SPOR domain-containing protein from Kingella, target sequence: MKKLCLALVLLTGISSAWAAGSAVQLGTFREADYAQRMVANAALAGVPASVKETKSADGTPMYHVRTPRMERQQAEQTVERLRKNQIDDCLILDN
Nanobody (VHH) binder, starting sequence: QVQLQESGGGLVQPGGSLRLSCAASGTTISGSRMGWYRQAPGKERELVASIRDEGWTNYAESVEGRFTISRDNVKNTLYLQMNSLKPEDTAMYYCRDKNSGSWGQGTQVTVSS

The two are predicted to dock like this:
């Protein structure tokens, strides 16, 4: 997979330190099934999202549902679009 | 009329823990969307954690794995358990009932470096 290597080069190279922009986090869930339901609900709203699993400091798995990074203005429009589909606790992640 | 009263803030060393409480009246927190927000000096108020009717939570990435939002429906009280505190967690913390739009008056958390 080349995507991680490209990201590391961009982090250290001439590229802007935060060219990635903003992401929309739809929720953090303790259960993978709930996260997958959120991805499905986002897709019904026309919003592509994916689940990222991480572990907390105590080893508990955490399931994040996030969009790809986008321009801040697009992230705000995405939050409004998600609200129309009863996904109204979204968080914009900025650098 | 909704009233929210935060408590549990204070001064703590890095790595320490605090538990914030938000006692609610005029609303039933089990049927509401509740959240904790914080505002550091010179910064905008930001969402820290939220909880919904379906047990649906959300956490800011900066607090993920360290903070836990919960509620006690018998006491009608919202909680924020804050572990592994860092100096950057220093802020005034506010409870919000998102259904009514009401805010508490805040409780100060200070993490000394």
């Amino acid at each position: 997979m080349k995507k991680l290597c490209l990201a590391l080069v961009l982090l250290t190279g001439i590229s802007s330190a935060w060219a990635a922009g903003s992401a929309v986090q739809l929720g953090t869930f303790r259960e993978a099934d709930y996260a997958q339901r959120m991805v499905a609900n986002a897709a019904l709203a026309g919003v592509p999202a994916s689940v990222k699993e991480t572990k907390s400091a105590d080893g508990t798995p955490m399931y994040h549902v996030r969009t790809p990074r986008m321009e801040r203005q697009q992230a705000e429009q995405t939050v409004e679009r998600l609200r129309k589909n009863q996904i109204d606790d979204c968080l914009i992640l900025d650098n | 009329q909704v009233q929210l009263q935060e408590s549990g803030g204070g001064l703590v060393q890095p790595g320490g823990s605090l538990r914030l409480s938000c006692a609610a009246s005029g609303t039933t927190i089990s049927g509401s969307r509740m959240g904790w927000y914080r505002q550091a000096p010179g910064k905008e108020r930001e969402l820290v954690a939220s909880i919904r009717d379906e047990g649906w939570t959300n956490y800011a990435e900066s607090v993920e794995g360290r903070f836990t939002i919960s509620r006690d429906n018998v006491k009608n009280t919202l909680y924020l358990q804050m572990n592994s505190l860092k100096p950057e967690d220093t802020a005034m913390y506010y409870c919000r009932d998102k259904n009514s739009g009401s805010w508490g008056q805040g409780t100060q958390v200070t993490v000394s470096s």

All structures and binding outcomes described here are computed by a structure prediction model; none has been measured in the laboratory.

## R33Y/T57I

Our model suggests that R33Y/T57I, made on the starting sequence, hinders recognition of the target. With residues numbered sequentially along each chain, position 33 lies in the binder's CDR1 and position 57 in its CDR2. In the parent sequence, binder Arg33 forms a salt bridge with target Asp88. Binder Thr57 pairs backbone to backbone with target Thr28, and its side chain also hydrogen-bonds to the Thr28 backbone. The model does not settle on a reliable placement for the variant, so its new contacts cannot be read. Tyrosine has no positive charge to offer Asp88, and isoleucine cannot hydrogen-bond through its side chain; either loss may contribute, and the pair does not separate them. The parent sequence is kept.

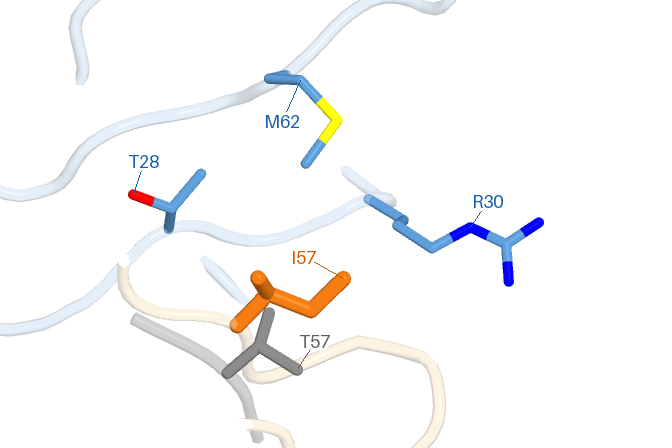
Close-up of T57I, with the old side chain in gray, the new one in orange and target residues Thr28, Arg30 and Met62 in blue. In every panel, a dashed line is a polar contact in that particular model; the text goes by what most predictions agree on, which may be fewer bonds.

## R52T

Once the R52T variant is considered, binding of the binder to the target is expected to decrease relative to the running best. Position 52 is in CDR2. The parent's Arg52 makes salt bridges with target Asp88 and Asp89, and its side chain hydrogen-bonds to the backbone of target Gln86. Threonine is shorter and uncharged, and the predicted pose becomes too uncertain to show what replaces those contacts. The likely reason is the loss of a positive charge facing two acids. As this is a single change, the predicted drop belongs to position 52 alone. The change is not carried forward.

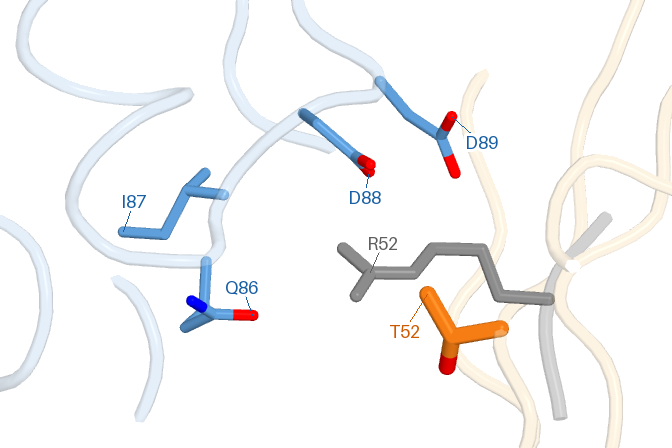
Close-up of R52T beside target residues Gln86, Ile87, Asp88 and Asp89.

## S50R/R52E

Flag on S50R/R52E: possible affinity loss. Both positions are in CDR2. Binder Ser50 makes only slight contact with target Asp89 in the parent sequence, while Arg52 holds the salt bridges to Asp88 and Asp89. The variant moves the positive charge to position 50 and puts a negative one at position 52. No dependable pose emerges, so whether Arg50 reaches an acid is unknown. A glutamate in place of Arg52 would be expected to repel the two aspartates, and the new arginine evidently does not make up for the exchange. The parent sequence remains the starting one.

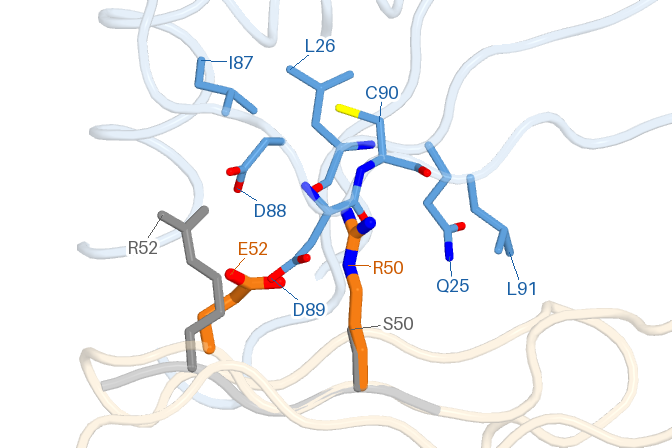
Close-up of S50R and R52E, with the variant laid onto the earlier design's pose, near target residues Gln25, Leu26, Ile87, Asp88, Asp89, Cys90 and Leu91.

## S50Y

Our model suggests that S50Y does not affect recognition of the target. The parent's Ser50 touches target Asp89 only lightly; Tyr50 rests against it more fully. The larger aromatic side chain therefore gains contact, yet the prediction stays about level. One possible reading is that an aromatic ring offers no charge to pair with an acid, so the added contact is worth little. The result also shows that position 50 can accept a bulky residue in this sequence without a predicted penalty. With no advantage over the parent sequence, the change is not adopted.

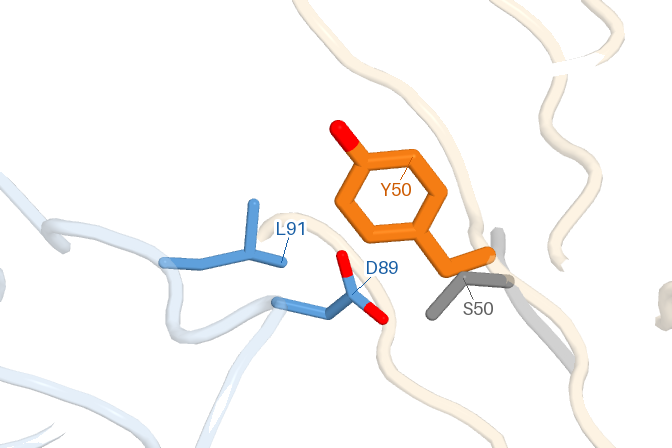
Close-up of S50Y beside target residues Asp89 and Leu91.

## R33P/T57G

Once the R33P/T57G variant is considered, binding of the binder to the target is expected to decrease relative to the running best. The two changes return to the CDR1 arginine that pairs with target Asp88 and the CDR2 threonine that bonds with target Thr28. Proline removes the positive charge, and glycine removes the threonine side chain altogether. The model gives no trustworthy pose, so it is unclear which of the original contacts survive. Losing both side chains' polar contacts fits the outcome, but the two contributions cannot be told apart. The parent sequence is unchanged.

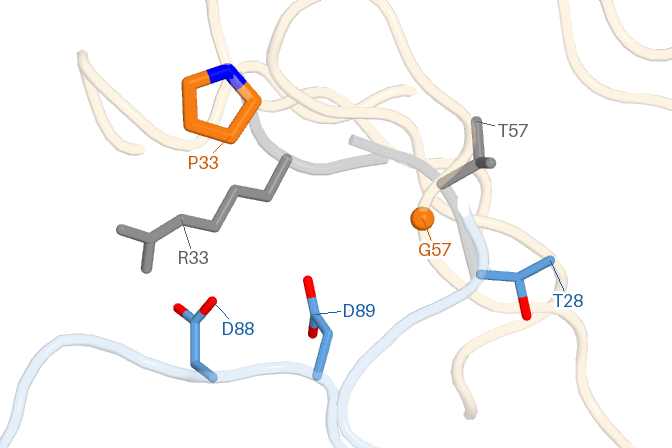
Close-up of T57G and R33P beside target residues Thr28, Asp88 and Asp89.

## N58F/K98T

Flag on N58F/K98T: possible affinity loss. Position 58 is in CDR2 and position 98 in CDR3. The parent's Asn58 is among its busiest residues: its side chain hydrogen-bonds to target Gln25 and to the backbones of Gln25 and Asp89, and it also rests against Gly27. Lys98 makes a salt bridge with Asp89. Phenylalanine cannot form side-chain hydrogen bonds, and threonine carries no charge, so both changes give up polar contacts. The variant's pose is not well defined, and the result does not show which change costs more. Neither is kept.

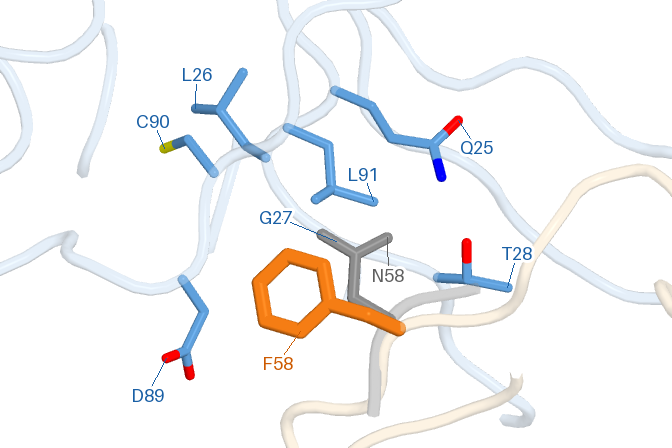
Close-up of N58F near target residues Gln25, Leu26, Gly27, Thr28, Asp89, Cys90 and Leu91.

## S50V/R52E

Our model suggests that S50V/R52E hinders recognition of the target. Here glutamate again replaces the arginine that faces target Asp88 and Asp89, this time alongside a small hydrophobic residue at position 50. The original Ser50 contributes little beyond a light touch on Asp89, whereas Arg52 contributes two salt bridges. The new arrangement cannot be modelled with assurance. Charge reversal at position 52 is a reasonable suspect, since the variant sets an acid against acids, but R52E has not been seen without a companion change at position 50. The parent sequence stands.

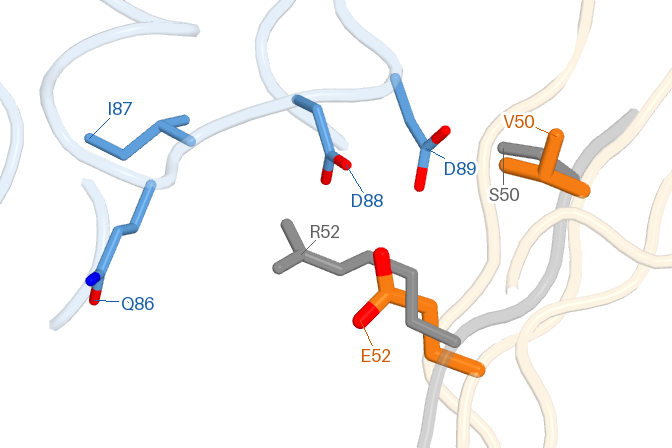
Close-up of R52E and S50V beside target residues Gln86, Ile87, Asp88 and Asp89.

## R52G/N58Y

Once the R52G/N58Y variant is considered, binding of the binder to the target is expected to decrease relative to the running best. Both CDR2 changes touch residues with several polar contacts: Arg52 with target Asp88, Asp89 and the Gln86 backbone, and Asn58 with Gln25, Gly27 and the Asp89 backbone. Glycine leaves no side chain to carry charge. Tyrosine keeps a polar group but is much larger than asparagine. The model finds no stable answer for the resulting pose, so the most that can be inferred is that the original contacts are not adequately replaced. The parent sequence is still the starting one.

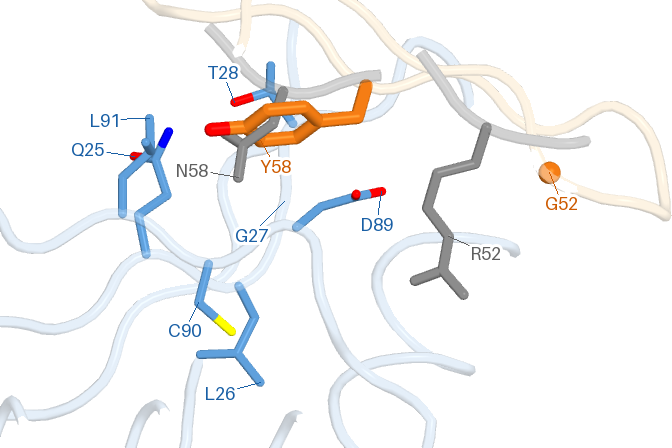
Close-up of N58Y and R52G near target residues Gln25, Leu26, Gly27, Thr28, Asp89, Cys90 and Leu91.

## R33S/Y59I

Flag on R33S/Y59I: possible affinity gain, and a large one. Position 59 is in CDR2, where the parent's Tyr59 makes slight contact with target Gln25, Thr28 and Leu91. Ile59 keeps only light contact with Gln25 and Leu91. In CDR1, Ser33 gives up the salt bridge to Asp88 and just grazes Asp89, while the unchanged Ser50 now rests against Asp89. These contacts do not account for so large a predicted improvement, and the pair does not reveal which change is responsible. Both are carried forward, so the parent sequence now has Ser33 and Ile59.

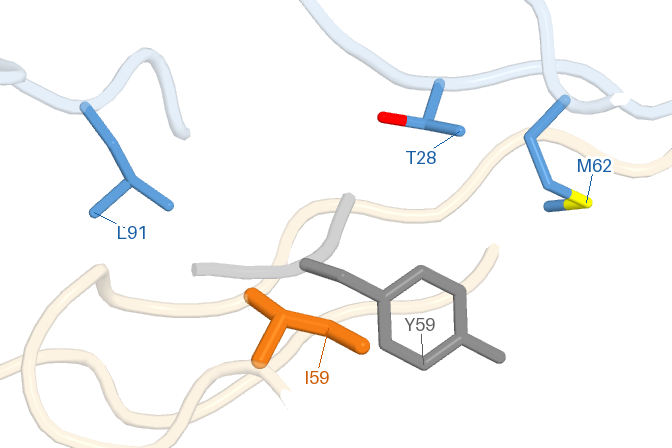
Close-up of Y59I beside target residues Thr28, Met62 and Leu91.

## T57N

Our model suggests that T57N strongly hinders recognition of the target. In the new parent sequence, Thr57 pairs backbone to backbone with target Thr28, and Asn57 keeps that same pairing. The listed contacts therefore do not explain the large predicted loss. What can be said is that preserving the backbone pairing is not enough, and that another polar side chain is not an equivalent substitute for threonine here. The parent sequence keeps Thr57.

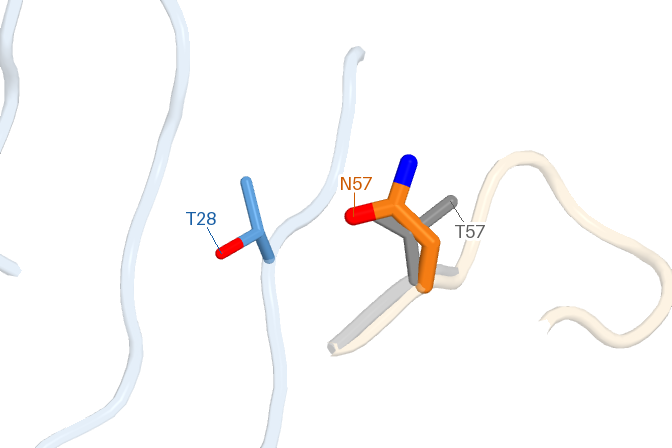
Close-up of T57N beside target residue Thr28.

## R52K

Once the R52K variant is considered, binding of the binder to the target is expected to increase relative to the running best. In this parent sequence, Arg52 only skims target Met38 and Asp88, without the salt bridges seen in the starting design. Lys52 forms a salt bridge with Asp88 and hydrogen-bonds to its backbone. Nearby, binder Trp56 gains contact with target Leu26 and Met38. The change keeps the positive charge, and the likely benefit is that lysine places it in better contact with the acid. R52K joins the parent sequence, alongside Ser33 and Ile59.

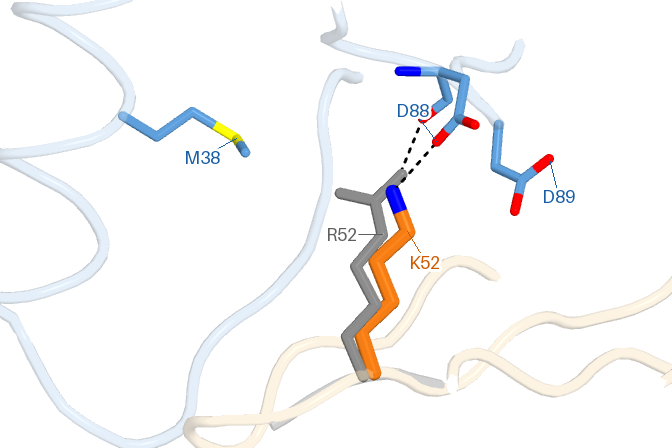
Close-up of R52K beside target residues Met38, Asp88 and Asp89.

## G55E

Flag on G55E: possible affinity loss. Gly55, in CDR2, makes only slight contact with target Thr28, Phe29 and Arg30. Glu55 rests against target Tyr34 but also comes near Glu31, which has the same negative charge. Elsewhere, Lys52 loses its hydrogen bond to the Asp88 backbone, and both Leu47 and Ser50 lose contact with Asp89. Some contacts appear in exchange, including one between Trp56 and target Ile87. Repulsion between the two glutamates is a plausible cause of the predicted decline. Gly55 is retained.

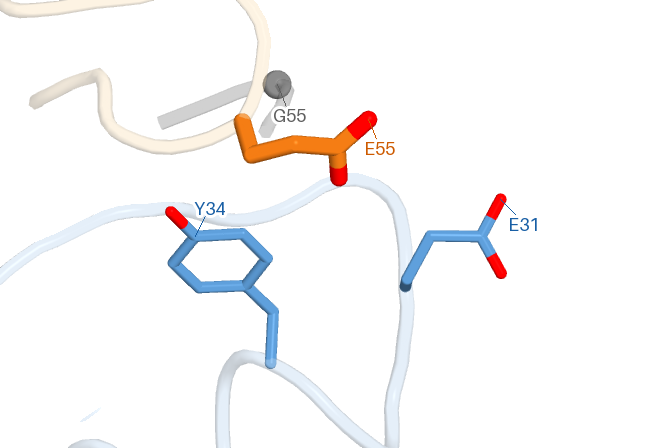
Close-up of G55E beside target residues Glu31 and Tyr34.

## S33R/S50G

Our model suggests that S33R/S50G enhances recognition of the target. The first change restores the starting design's arginine in CDR1; the second strips position 50 of its side chain. Ser33 has no lasting target contact in the parent sequence, whereas Arg33 forms a salt bridge with target Asp88. Gly50 gives up a hydrogen bond and packing with Asp89, but Lys52 now contacts Asp89 and adds a salt bridge to it. Trp56 loses its contact with Leu26. More opposite-charge pairing with the two aspartates fits the result, though the separate effects of the changes are unknown. Both enter the parent sequence, joining Lys52 and Ile59.

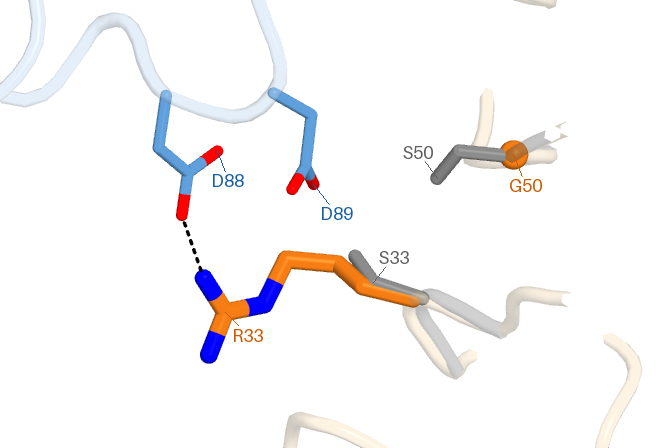
Close-up of S33R and S50G beside target residues Asp88 and Asp89.

## N58D

Once the N58D variant is considered, binding of the binder to the target is expected to decrease sharply relative to the running best. The parent's Asn58 still hydrogen-bonds to target Gln25 and to the backbones of Gln25 and Asp89, and it rests against Gly27 and Leu91. Aspartate is close in size but negatively charged, and the model can no longer place the interface reliably. A likely contributor is the new charge sitting near acidic Asp89. Because nothing else changes, the large predicted loss can be assigned to this substitution. Asn58 stays.

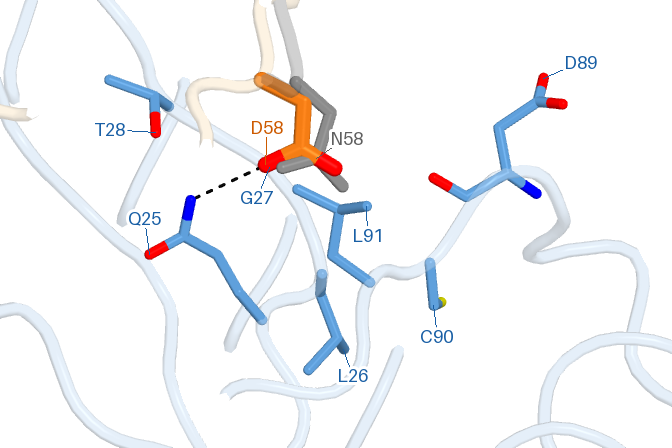
Close-up of N58D near target residues Gln25, Leu26, Gly27, Thr28, Asp89, Cys90 and Leu91.

## R33K/T57L

Flag on R33K/T57L: possible affinity loss, and a large one. Lys33 keeps the positive charge of Arg33 but makes no lasting contact with the target, so the salt bridge to Asp88 disappears. Leu57 retains the backbone pairing with target Thr28 and packs against that residue. Farther away, Trp56 loses contact with Met38, and framework residue Glu61 loses its contacts with Asn95. The missing salt bridge offers a partial explanation, but the leucine may matter as well. The parent sequence keeps Arg33 and Thr57.

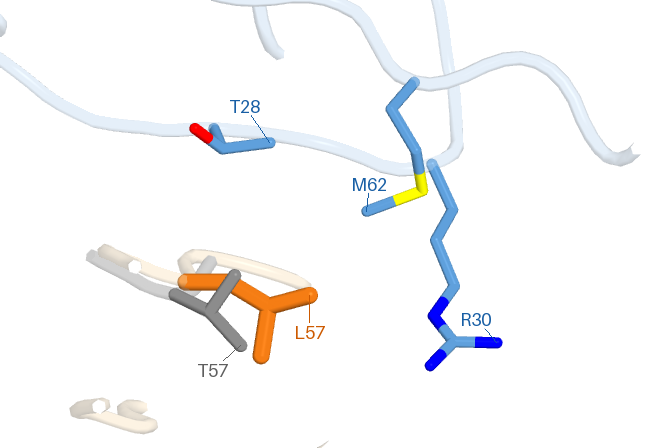
Close-up of T57L beside target residues Thr28, Arg30 and Met62.

## N58S

Our model suggests that N58S severely hinders recognition of the target. Ser58 is polar but smaller than asparagine, and it only brushes target Asp89 and Leu91. The hydrogen bonds to Gln25 and to the Gln25 and Asp89 backbones are gone. Lys52 also loses packing on Asp89, Trp56 loses contact with Met38, and Glu61 loses a hydrogen bond to the Asn95 backbone. New hydrogen bonds from Thr57 to the Thr28 backbone and from Glu64 to His64 do not offset this in the prediction. The shorter side chain probably cannot cover the same contacts. The change is not kept.

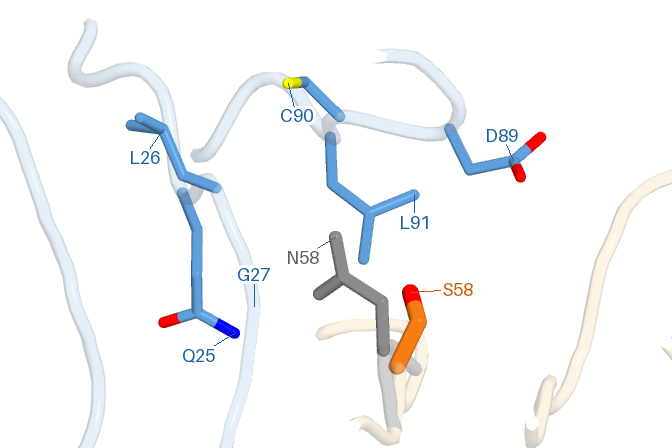
Close-up of N58S near target residues Gln25, Leu26, Gly27, Asp89, Cys90 and Leu91.

## Final sequence

The best predicted design is the parent sequence left after the last variant. It differs from the starting sequence by S50G/R52K/Y59I, with Arg33 replaced and later restored, and its predicted binding is far better than that of the start.

Final binder sequence: QVQLQESGGGLVQPGGSLRLSCAASGTTISGSRMGWYRQAPGKERELVAGIKDEGWTNIAESVEGRFTISRDNVKNTLYLQMNSLKPEDTAMYYCRDKNSGSWGQGTQVTVSS

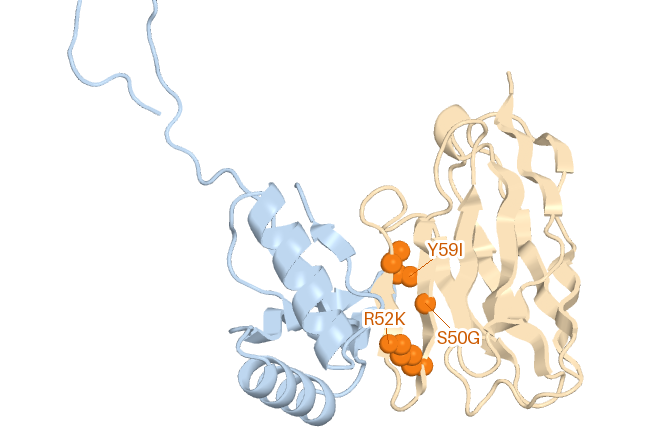
The whole final complex, with the target in pale blue, the binder in pale orange and the side chains that differ from the start as orange spheres.

## What this target wants from a binder

The predictions favor positive charge facing target Asp88 and Asp89. At position 52, lysine improves on arginine, while uncharged threonine loses ground on its own; glycine and glutamate also fare poorly, though only alongside other changes. Arginine at position 33 supplies a second salt bridge in the final design. Its value is less certain, because serine appears there in a strongly improved pair, and every change at that position comes with another. Lys98 bonds to both aspartates, but it is replaced only once, together with Asn58.

Asparagine at position 58 is the clearest requirement. Aspartate and serine each cause a large predicted loss alone, and phenylalanine and tyrosine appear only in weakened pairs. The side chain needed here is neutral, able to hydrogen-bond and long enough to reach Gln25 and the Asp89 backbone. Threonine is also favored at position 57, where asparagine alone is much worse even with the Thr28 backbone pairing intact; isoleucine, glycine and leucine fail only in combination with changes at position 33.

Position 50 seems more tolerant: tyrosine is neutral in the starting sequence, and glycine belongs to an improved pair. Isoleucine at position 59 arrives with a large gain, but its own share is unresolved. Trp56 and Glu61 make many contacts in the final design, yet neither is tested by substitution.

The predictions advise against adding acids near the target's own, as seen with aspartate at position 58 and glutamate at position 55, close to target Glu31. They also caution against judging a change by contact alone, since Tyr50 gains contact without a predicted benefit and Asn57 keeps its pairing but loses heavily.